Nanobody mutations against a cytidine deaminase

Target, cytidine deaminase from Eubacteriales: MTPEELIAAARKAQNNSYSPYSQFKVGAALLTDGGNIYTGVNVENASFGLTVCAERVAIFNAISNGEKDFSAIAITGDHKGYTYPCGACLQVLAEFSPQIKILLTDENDNYQEYYLKDLLPQLFSLENQEVNI

Starting nanobody, numbered sequentially: EVQLVESGGGLVQAGGSLRLSCAASGRLSNVVAMGWFRQAPGKERTFVARIYLDDGSTYYADSVKGRFTISRDNAKNTVYLQMNSLKPEDTAIYYCAARAETPYSIRYEYWGQGTQVTVSS

Modelled complex:
Amino acid sequence: MTPEELIAAARKAQNNSYSPYSQFKVGAALLTDGGNIYTGVNVENASFGLTVCAERVAIFNAISNGEKDFSAIAITGDHKGYTYPCGACLQVLAEFSPQIKILLTDENDNYQEYYLKDLLPQLFSLENQEVNI
Amino acid sequence: EVQLVESGGGLVQAGGSLRLSCAASGRLSNVVAMGWFRQAPGKERTFVARIYLDDGSTYYADSVKGRFTISRDNAKNTVYLQMNSLKPEDTAIYYCAARAETPYSIRYEYWGQGTQVTVSS
């Protein structure tokens, strides 16, 4: 599975976004170690605390289908520039795959690769407290 | 429901060749690719090769590039794996798999029962 294939899946899924309040569509595509892809889109709510980001939808989709090991996630958006995950989404990603690769895309599907720790250093300190043996 | 039936496995000397077949039946409308995985004794199942049904594009694991060729007969809904220059390391159960697309996922949803390939030295 190439980065371009994963980004294309996220971009295609993005069209199903429910984003009437922000007008900002986000797609996500989560790759498992077995080569399966699970997608998600942002699903907004009038009470913004109930909004679920694309990344979390993709992970919940995969987990509810019995997946457990993830290698990469691609994130797309319909605005100029790169689409970055929020801290809540990074925290949820860290729960299941702290070593996951994150593909951030711009409007032309150019991409940058990061590991989760590069985007959320504070959460790795919590894991280090739990793993002292 | 999609059913996949592998055939063509067997015992072969190192350096030899085998051709595996996978016949697909049932509702194939959401199947976007077919491929092969293998599982060696005591190891996890790993990807071997994939062919996309729309444009015929192919992808291979590095360990088999140049030795294995995946192909398809559209008229028979059958996918083949031509295995040349076989090595003892290729000994495994070979599984056919069909990759299905829904609005929410692209998964290897359907699996065959597997066919044994044994390469003796």
């Amino acid at each position: 599975m190439t980065p371009e294939e994963l980004i294309a899946a996220a971009r295609k899924a993005q069209n199903n976004s429910y984003s009437p309040y922000s007008q900002f569509k986000v797609g996500a595509a989560l790759l498992t170690d077995g080569g399966n892809i699970y997608t998600g889109v942002n699903v907004e709510n009038a009470s913004f605390g109930l909004t679920v980001c694309a990344e979390r939808v993709a992970i919940f989709n995969a987990i509810s289908n019995g997946e457990k090991d993830f290698s990469a996630i691609a994130i797309t958006g319909d605005h100029k520039g790169y689409t970055y995950p929020c801290g809540a989404c990074l925290q949820v990603l860290a729960e299941f795959s702290p070593q996951i690769k994150i593909l951030l895309t711009d409007e032309n599907d150019n991409y940058q690769e990061y590991y989760l720790k590069d985007l959320l250093p504070q959460l790795f300190s919590l894991e280090n407290q739990e793993v002292n043996i | 429901e999609v059913q996949l039936v592998e055939s063509g496995g067997g015992l072969v000397q190192a350096g030899g060749s085998l051709r595996l077949s996978c016949a697909a039946s049932g509702r194939l409308s959401n199947v976007v690719a077919m491929g092969w995985f293998r599982q060696a004794p005591g190891k996890e199942r790993t990807f071997v090769a994939r062919i996309y049904l729309d444009d015929g594009s192919t992808y291979y694991a590095d360990s088999v590039k140049g030795r294995f060729t995946i192909s398809r007969d559209n008229a028979k809904n059958t996918v083949y794996l031509q295995m040349n220059s076989l090595k003892p390391e290729d000994t495994a159960i070979y599984y056919c798999a069909a990759r299905a697309e829904t609005p929410y996922s692209i998964r290897y949803e359907y699996w065959g029962q597997g066919t044994q390939v044994t390469v003796s030295s």

All structures and binding effects here are inferred by computation rather than observed.

Step 1. Problem: What does Y to E at binder position 104, in CDR3, do? Solution: Predicted binding is weaker, so the starting design remains the current lead. Y104 hydrogen-bonds to target T39 and N61 through its backbone. Glutamate has the same backbone yet yields no reliable pose, suggesting that the side chain also matters.

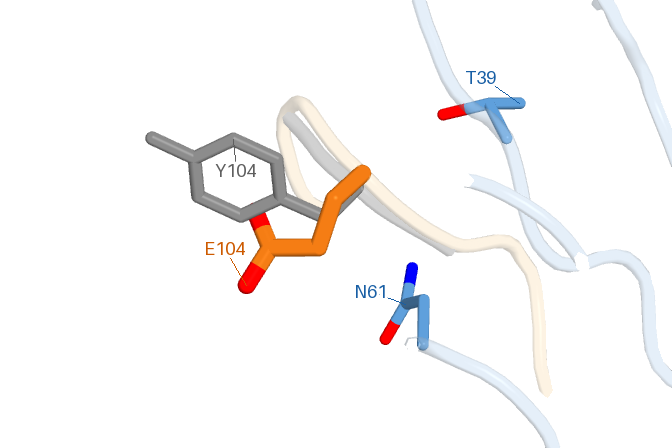
Y to E at position 104, with the old side chain gray, the new orange, and target T39 and N61 blue. In every panel, a dashed line is a polar contact in that particular model; the description keeps to bonds found in a majority of the models.

Step 2. Problem: What follows from Y to L at position 59 (CDR2) and I to V at 106 (CDR3)? Solution: Predicted affinity is far lower. Binder Y59 only grazes target E5, whereas I106 pairs backbones with target I37 and rests against it. Shorter valine may loosen that fit, though neither mutation is isolated.

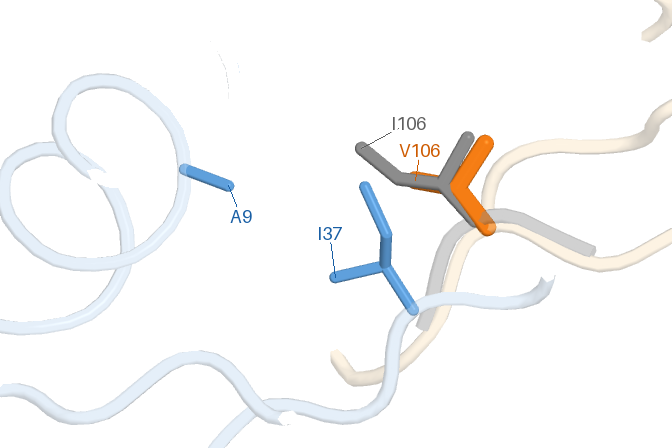
I to V at position 106, with target A9 and I37.

Step 3. Problem: How about Y to A at position 104 and I to E at 106? Solution: The pair underperforms badly in silico. Both original residues bond to the target strand carrying I37 and T39. The new placement is uncertain, but a charge probably suits hydrophobic I37 poorly.

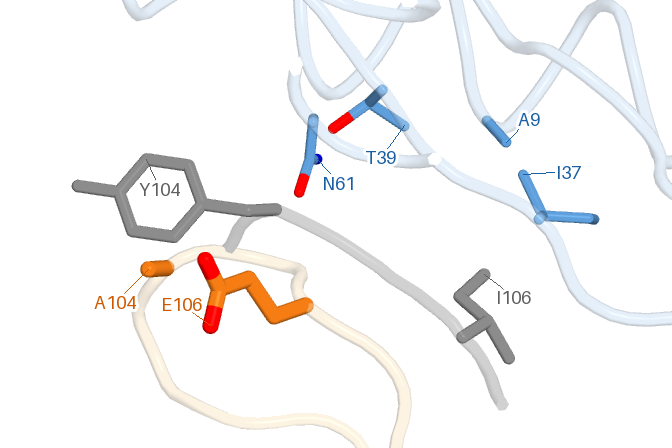
Binder A104 and E106 overlaid on the earlier pose, with target I37, T39 and N61.

Step 4. Problem: What do R to L at position 50 (CDR2) and Y to R at 108 (CDR3) do? Solution: They are expected to hurt greatly. Binder R50 merely brushes target M1 and E5, while Y108 lies against target G35. Losing a flat ring over glycine may be costly, though no dependable structure confirms this.

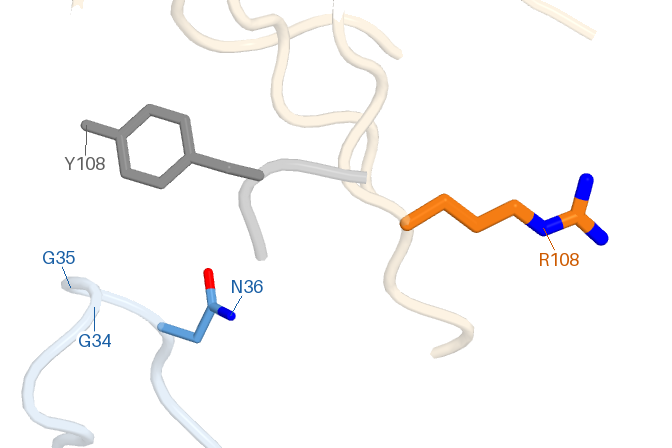
Y to R at position 108, superimposed on the earlier pose near target G34, G35 and N36.

Step 5. Problem: How do S to L at position 105 and I to Y at 106 fare? Solution: Predicted binding is much weaker. Binder S105 and I106 sit against target Y38 and I37, respectively. Larger side chains could crowd this strand, but their contacts are unresolved.

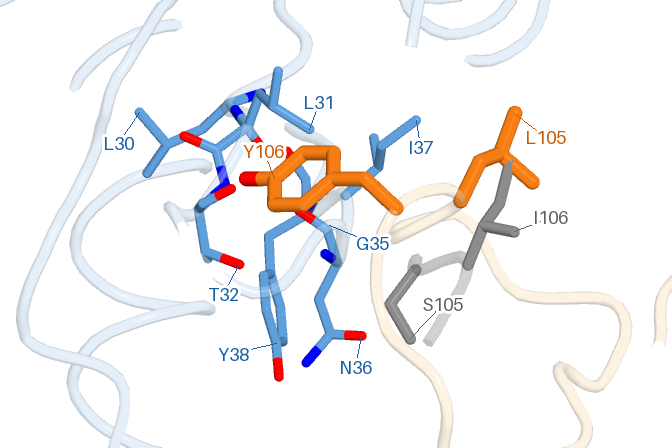
Binder L105 and Y106 overlaid on the earlier pose, with target I37 and Y38.

Step 6. Problem: What about Y to P at position 104? Solution: It is predicted to weaken binding sharply. Proline lacks an amide hydrogen and restricts the backbone, plausibly disrupting the bonds to target T39 and N61.

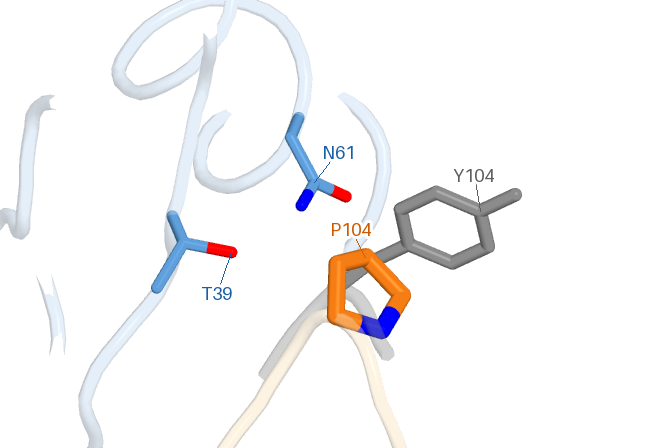
Y to P at position 104, with target T39 and N61.

Step 7. Problem: What does Y to L at position 52, in CDR2, do? Solution: It outperforms in silico and becomes the current lead. Leucine packs against target E5 where tyrosine made a hydrogen bond. Binder R50 gains a salt bridge to E5 and Y59 settles against target M1 and T2, while binder R99 loses its bond to target G35. The benefit may come from this rearrangement.

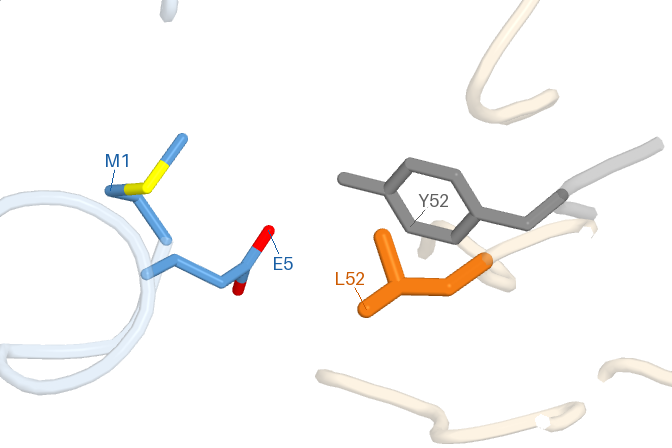
Y to L at position 52, with target M1 and E5.

Step 8. Problem: What follows from Y to N at position 104 and Y to S at 108? Solution: Predicted affinity is far lower, and the pose becomes uncertain. Both tyrosines bond to the target through their backbones. Serine probably cannot cover target G35 as a ring does, but either mutation could be responsible.

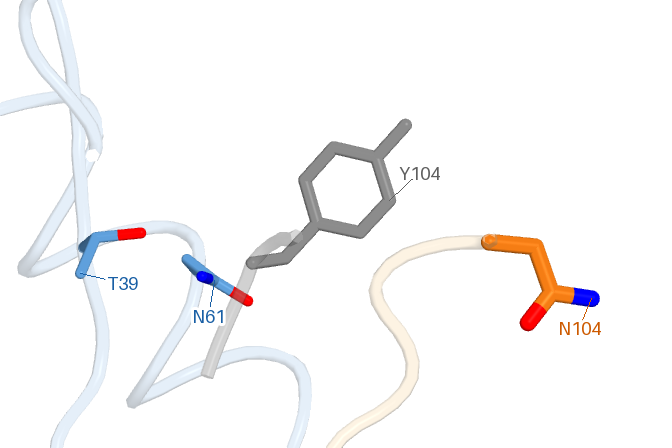
Y to N at position 104, superimposed on the earlier pose near target T39 and N61.

Step 9. Problem: How do R to Y at position 99 and Y to S at 104, both in CDR3, fare? Solution: Predicted binding is stronger, and both mutations carry forward. Position 99 trades a salt bridge with target E5 for packing against M1 and a hydrogen bond to the G35 backbone. Binder S104 retains the backbone bonds to target T39 and N61, so these need no ring. Binder L52, Y59 and R107 lose some packing. Neither mutation can be credited alone.

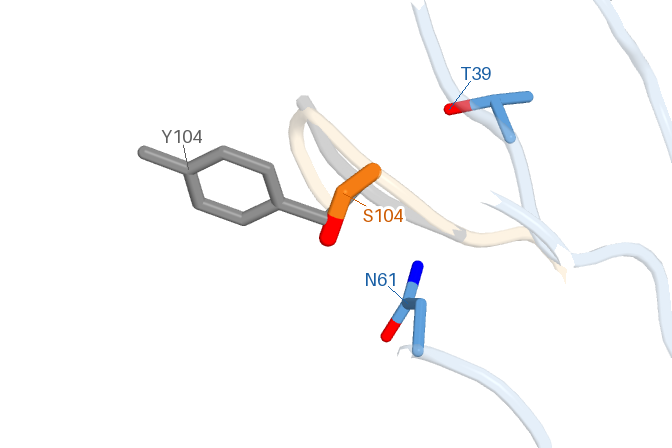
Y to S at position 104, with target T39 and N61.

Step 10. Problem: What about Y to K at position 59, Y to W at 99 and Y to F at 108? Solution: The trio underperforms the current lead by a wide margin in silico. Binder Y59 and Y99 hydrogen-bond to target E5 and G35, respectively. Their hydroxyls may matter, though the variant cannot be placed reliably.

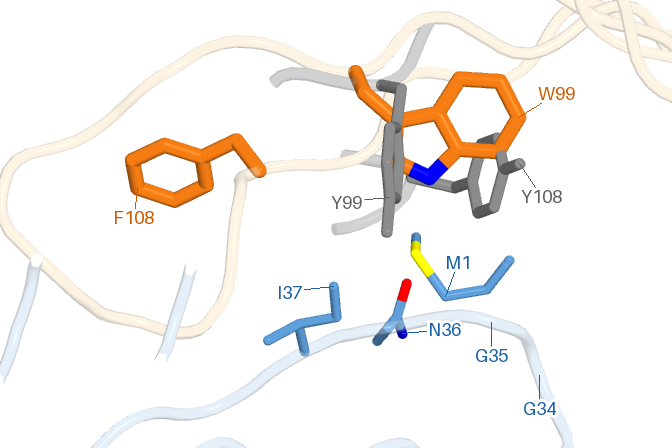
Binder W99 and F108 overlaid on the earlier pose, with target M1, G35 and N36.

Step 11. Problem: What do E to I at position 101, S to W at 104 and S to I at 105 do? Solution: They are expected to hurt severely. Isoleucine cannot reproduce binder E101's salt bridge to target K12, and extra bulk near target Y38 and T39 may obstruct backbone pairing.

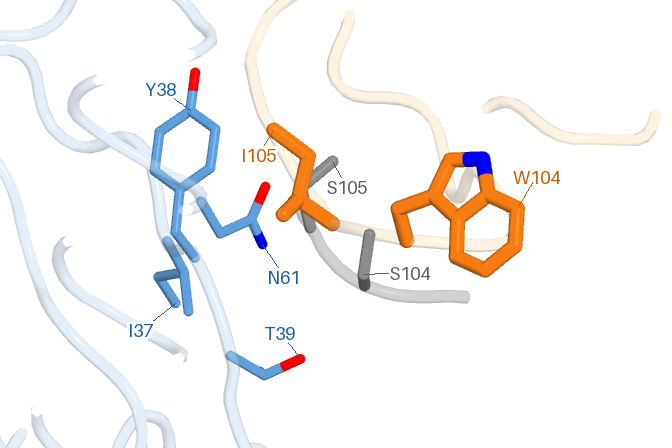
Binder W104 and I105 overlaid on the earlier pose, with target Y38, T39 and N61.

Step 12. Problem: How about L to Y at position 52, D to S at 54 and A to D at 100? Solution: Predicted affinity is far higher, making this the current lead. The restored Y52 both hydrogen-bonds to and packs against target E5, and binder R107 regains packing against target Y38. Binder S54 (CDR2) and D100 (CDR3) make no steady contact, nor did their predecessors. Since leucine won in step 7, the preference at 52 may depend on context, or the other mutations may act indirectly.

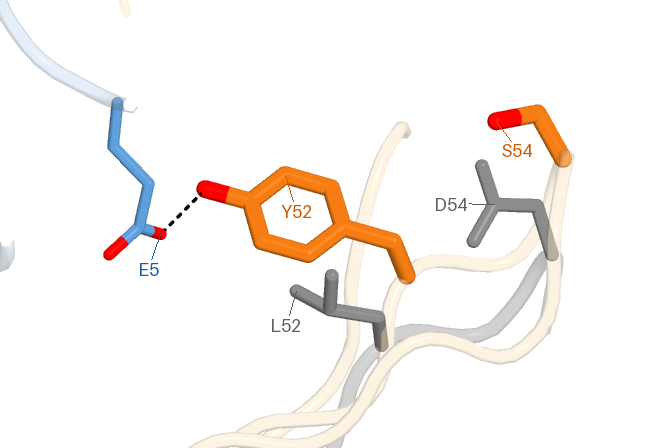
L to Y at position 52 and D to S at 54, with target E5.

Step 13. Problem: What follows from R to V at position 50, Y to L at 52 and I to L at 106? Solution: Predicted binding is far weaker, with no trustworthy pose. The CDR2 mutations remove the groups that salt-bridge and hydrogen-bond to target E5. Leucine's different branching at 106 may also fit target I37 less well.

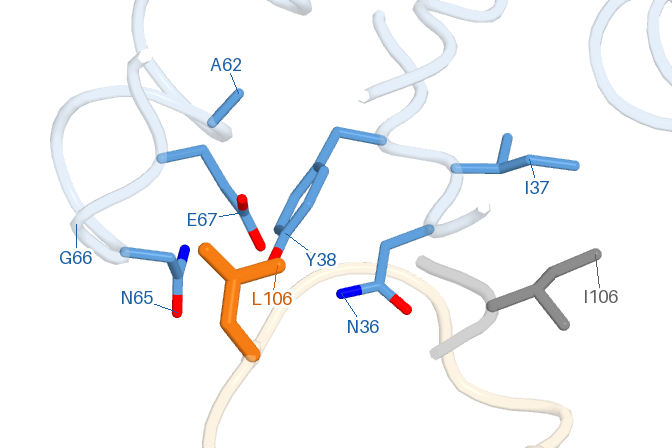
I to L at position 106, superimposed on the earlier pose near target N36, I37 and Y38.

Step 14. Problem: How do Y to R at position 59 and S to G at 105 fare? Solution: They are predicted to weaken binding greatly. Binder R59 forms a salt bridge with target E5, but R50 loses its own, suggesting competition. Binder G105 only skims target Y38, where serine packed, and may make the loop too flexible.

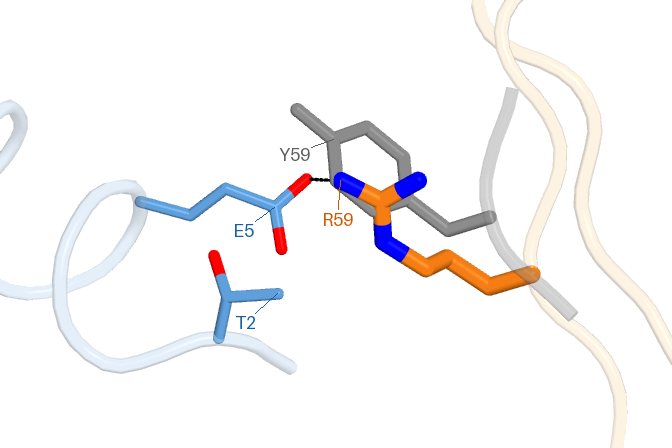
Y to R at position 59, with target T2 and E5.

Step 15. Problem: What about R to Q at position 107 and Y to W at 108? Solution: Predicted affinity is much lower. Binder R107 lies along target N36 and Y38, and Y108 covers target G35. Glutamine may be too short or tryptophan too broad, but the new contacts are uncertain.

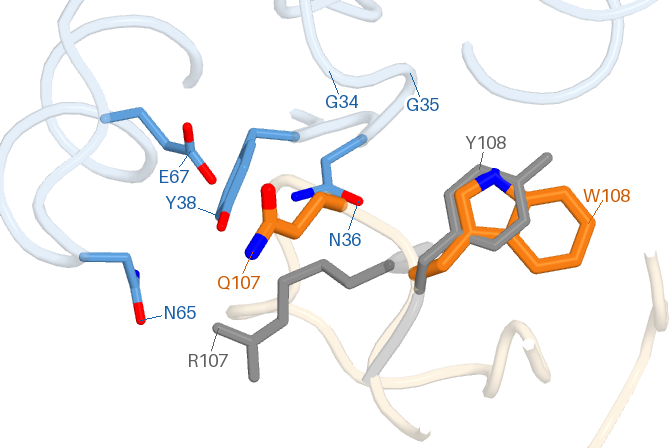
Binder Q107 and W108 overlaid on the earlier pose, with target G35, N36 and Y38.

Step 16. Problem: What do Y to N at position 99 and S to T at 104 do? Solution: The variant underperforms heavily in silico. Binder T104 keeps the backbone bonds to target T39 and N61, whereas N99 loses hold of target M1 and G35. Position 99 is thus the likelier cause.

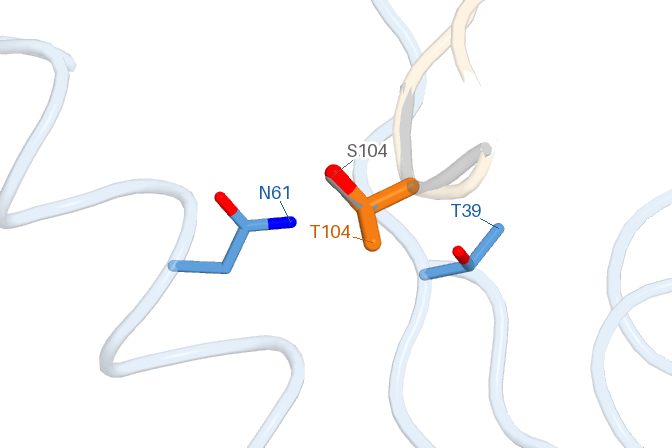
S to T at position 104, with target T39 and N61.

Step 17. Problem: How about Y to M at position 52, S to R at 104 and R to S at 107? Solution: Predicted binding is much weaker. Methionine lacks the hydroxyl for target E5, and serine probably cannot span target N36 and Y38. Without a reliable pose, binder R104's effect is unclear.

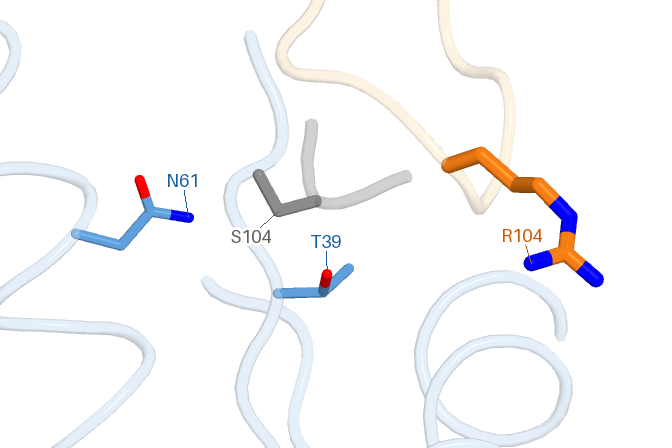
S to R at position 104, superimposed on the earlier pose near target T39 and N61.

The best design comes from step 12 and far outperforms the start in silico, carrying S54, Y99, D100 and S104: EVQLVESGGGLVQAGGSLRLSCAASGRLSNVVAMGWFRQAPGKERTFVARIYLSDGSTYYADSVKGRFTISRDNAKNTVYLQMNSLKPEDTAIYYCAAYDETPSSIRYEYWGQGTQVTVSS

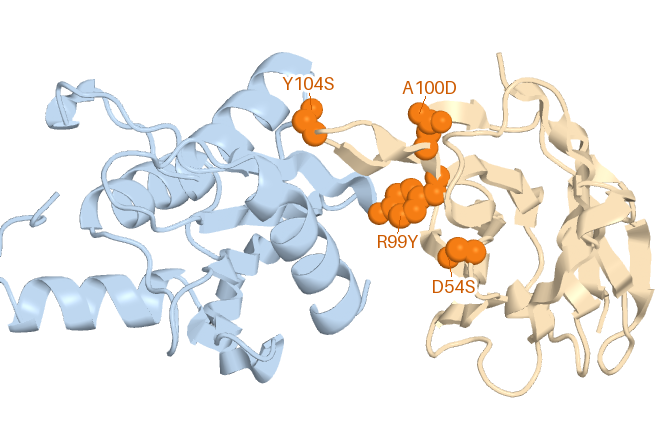
The final complex, with the target pale blue, the binder pale orange and side chains that differ from the start as orange spheres.

The predictions favor a CDR3 whose backbone pairs with target T39 and I37 through positions 104 and 106. Serine suffices at 104, followed by small S105, hydrophobic I106, long R107 and aromatic Y108. Binder Y99 supplies a ring and hydroxyl for target M1 and G35, and acidic E101 meets target K12. In CDR2, positive R50 and tyrosines 52 and 59 surround target E5.

They disfavor proline or glutamate at 104. Judging only from combined mutations, they also disfavor bulk or glycine at 105, replacing Y99 or residues 106 to 108, and adding arginine at 59 alongside R50.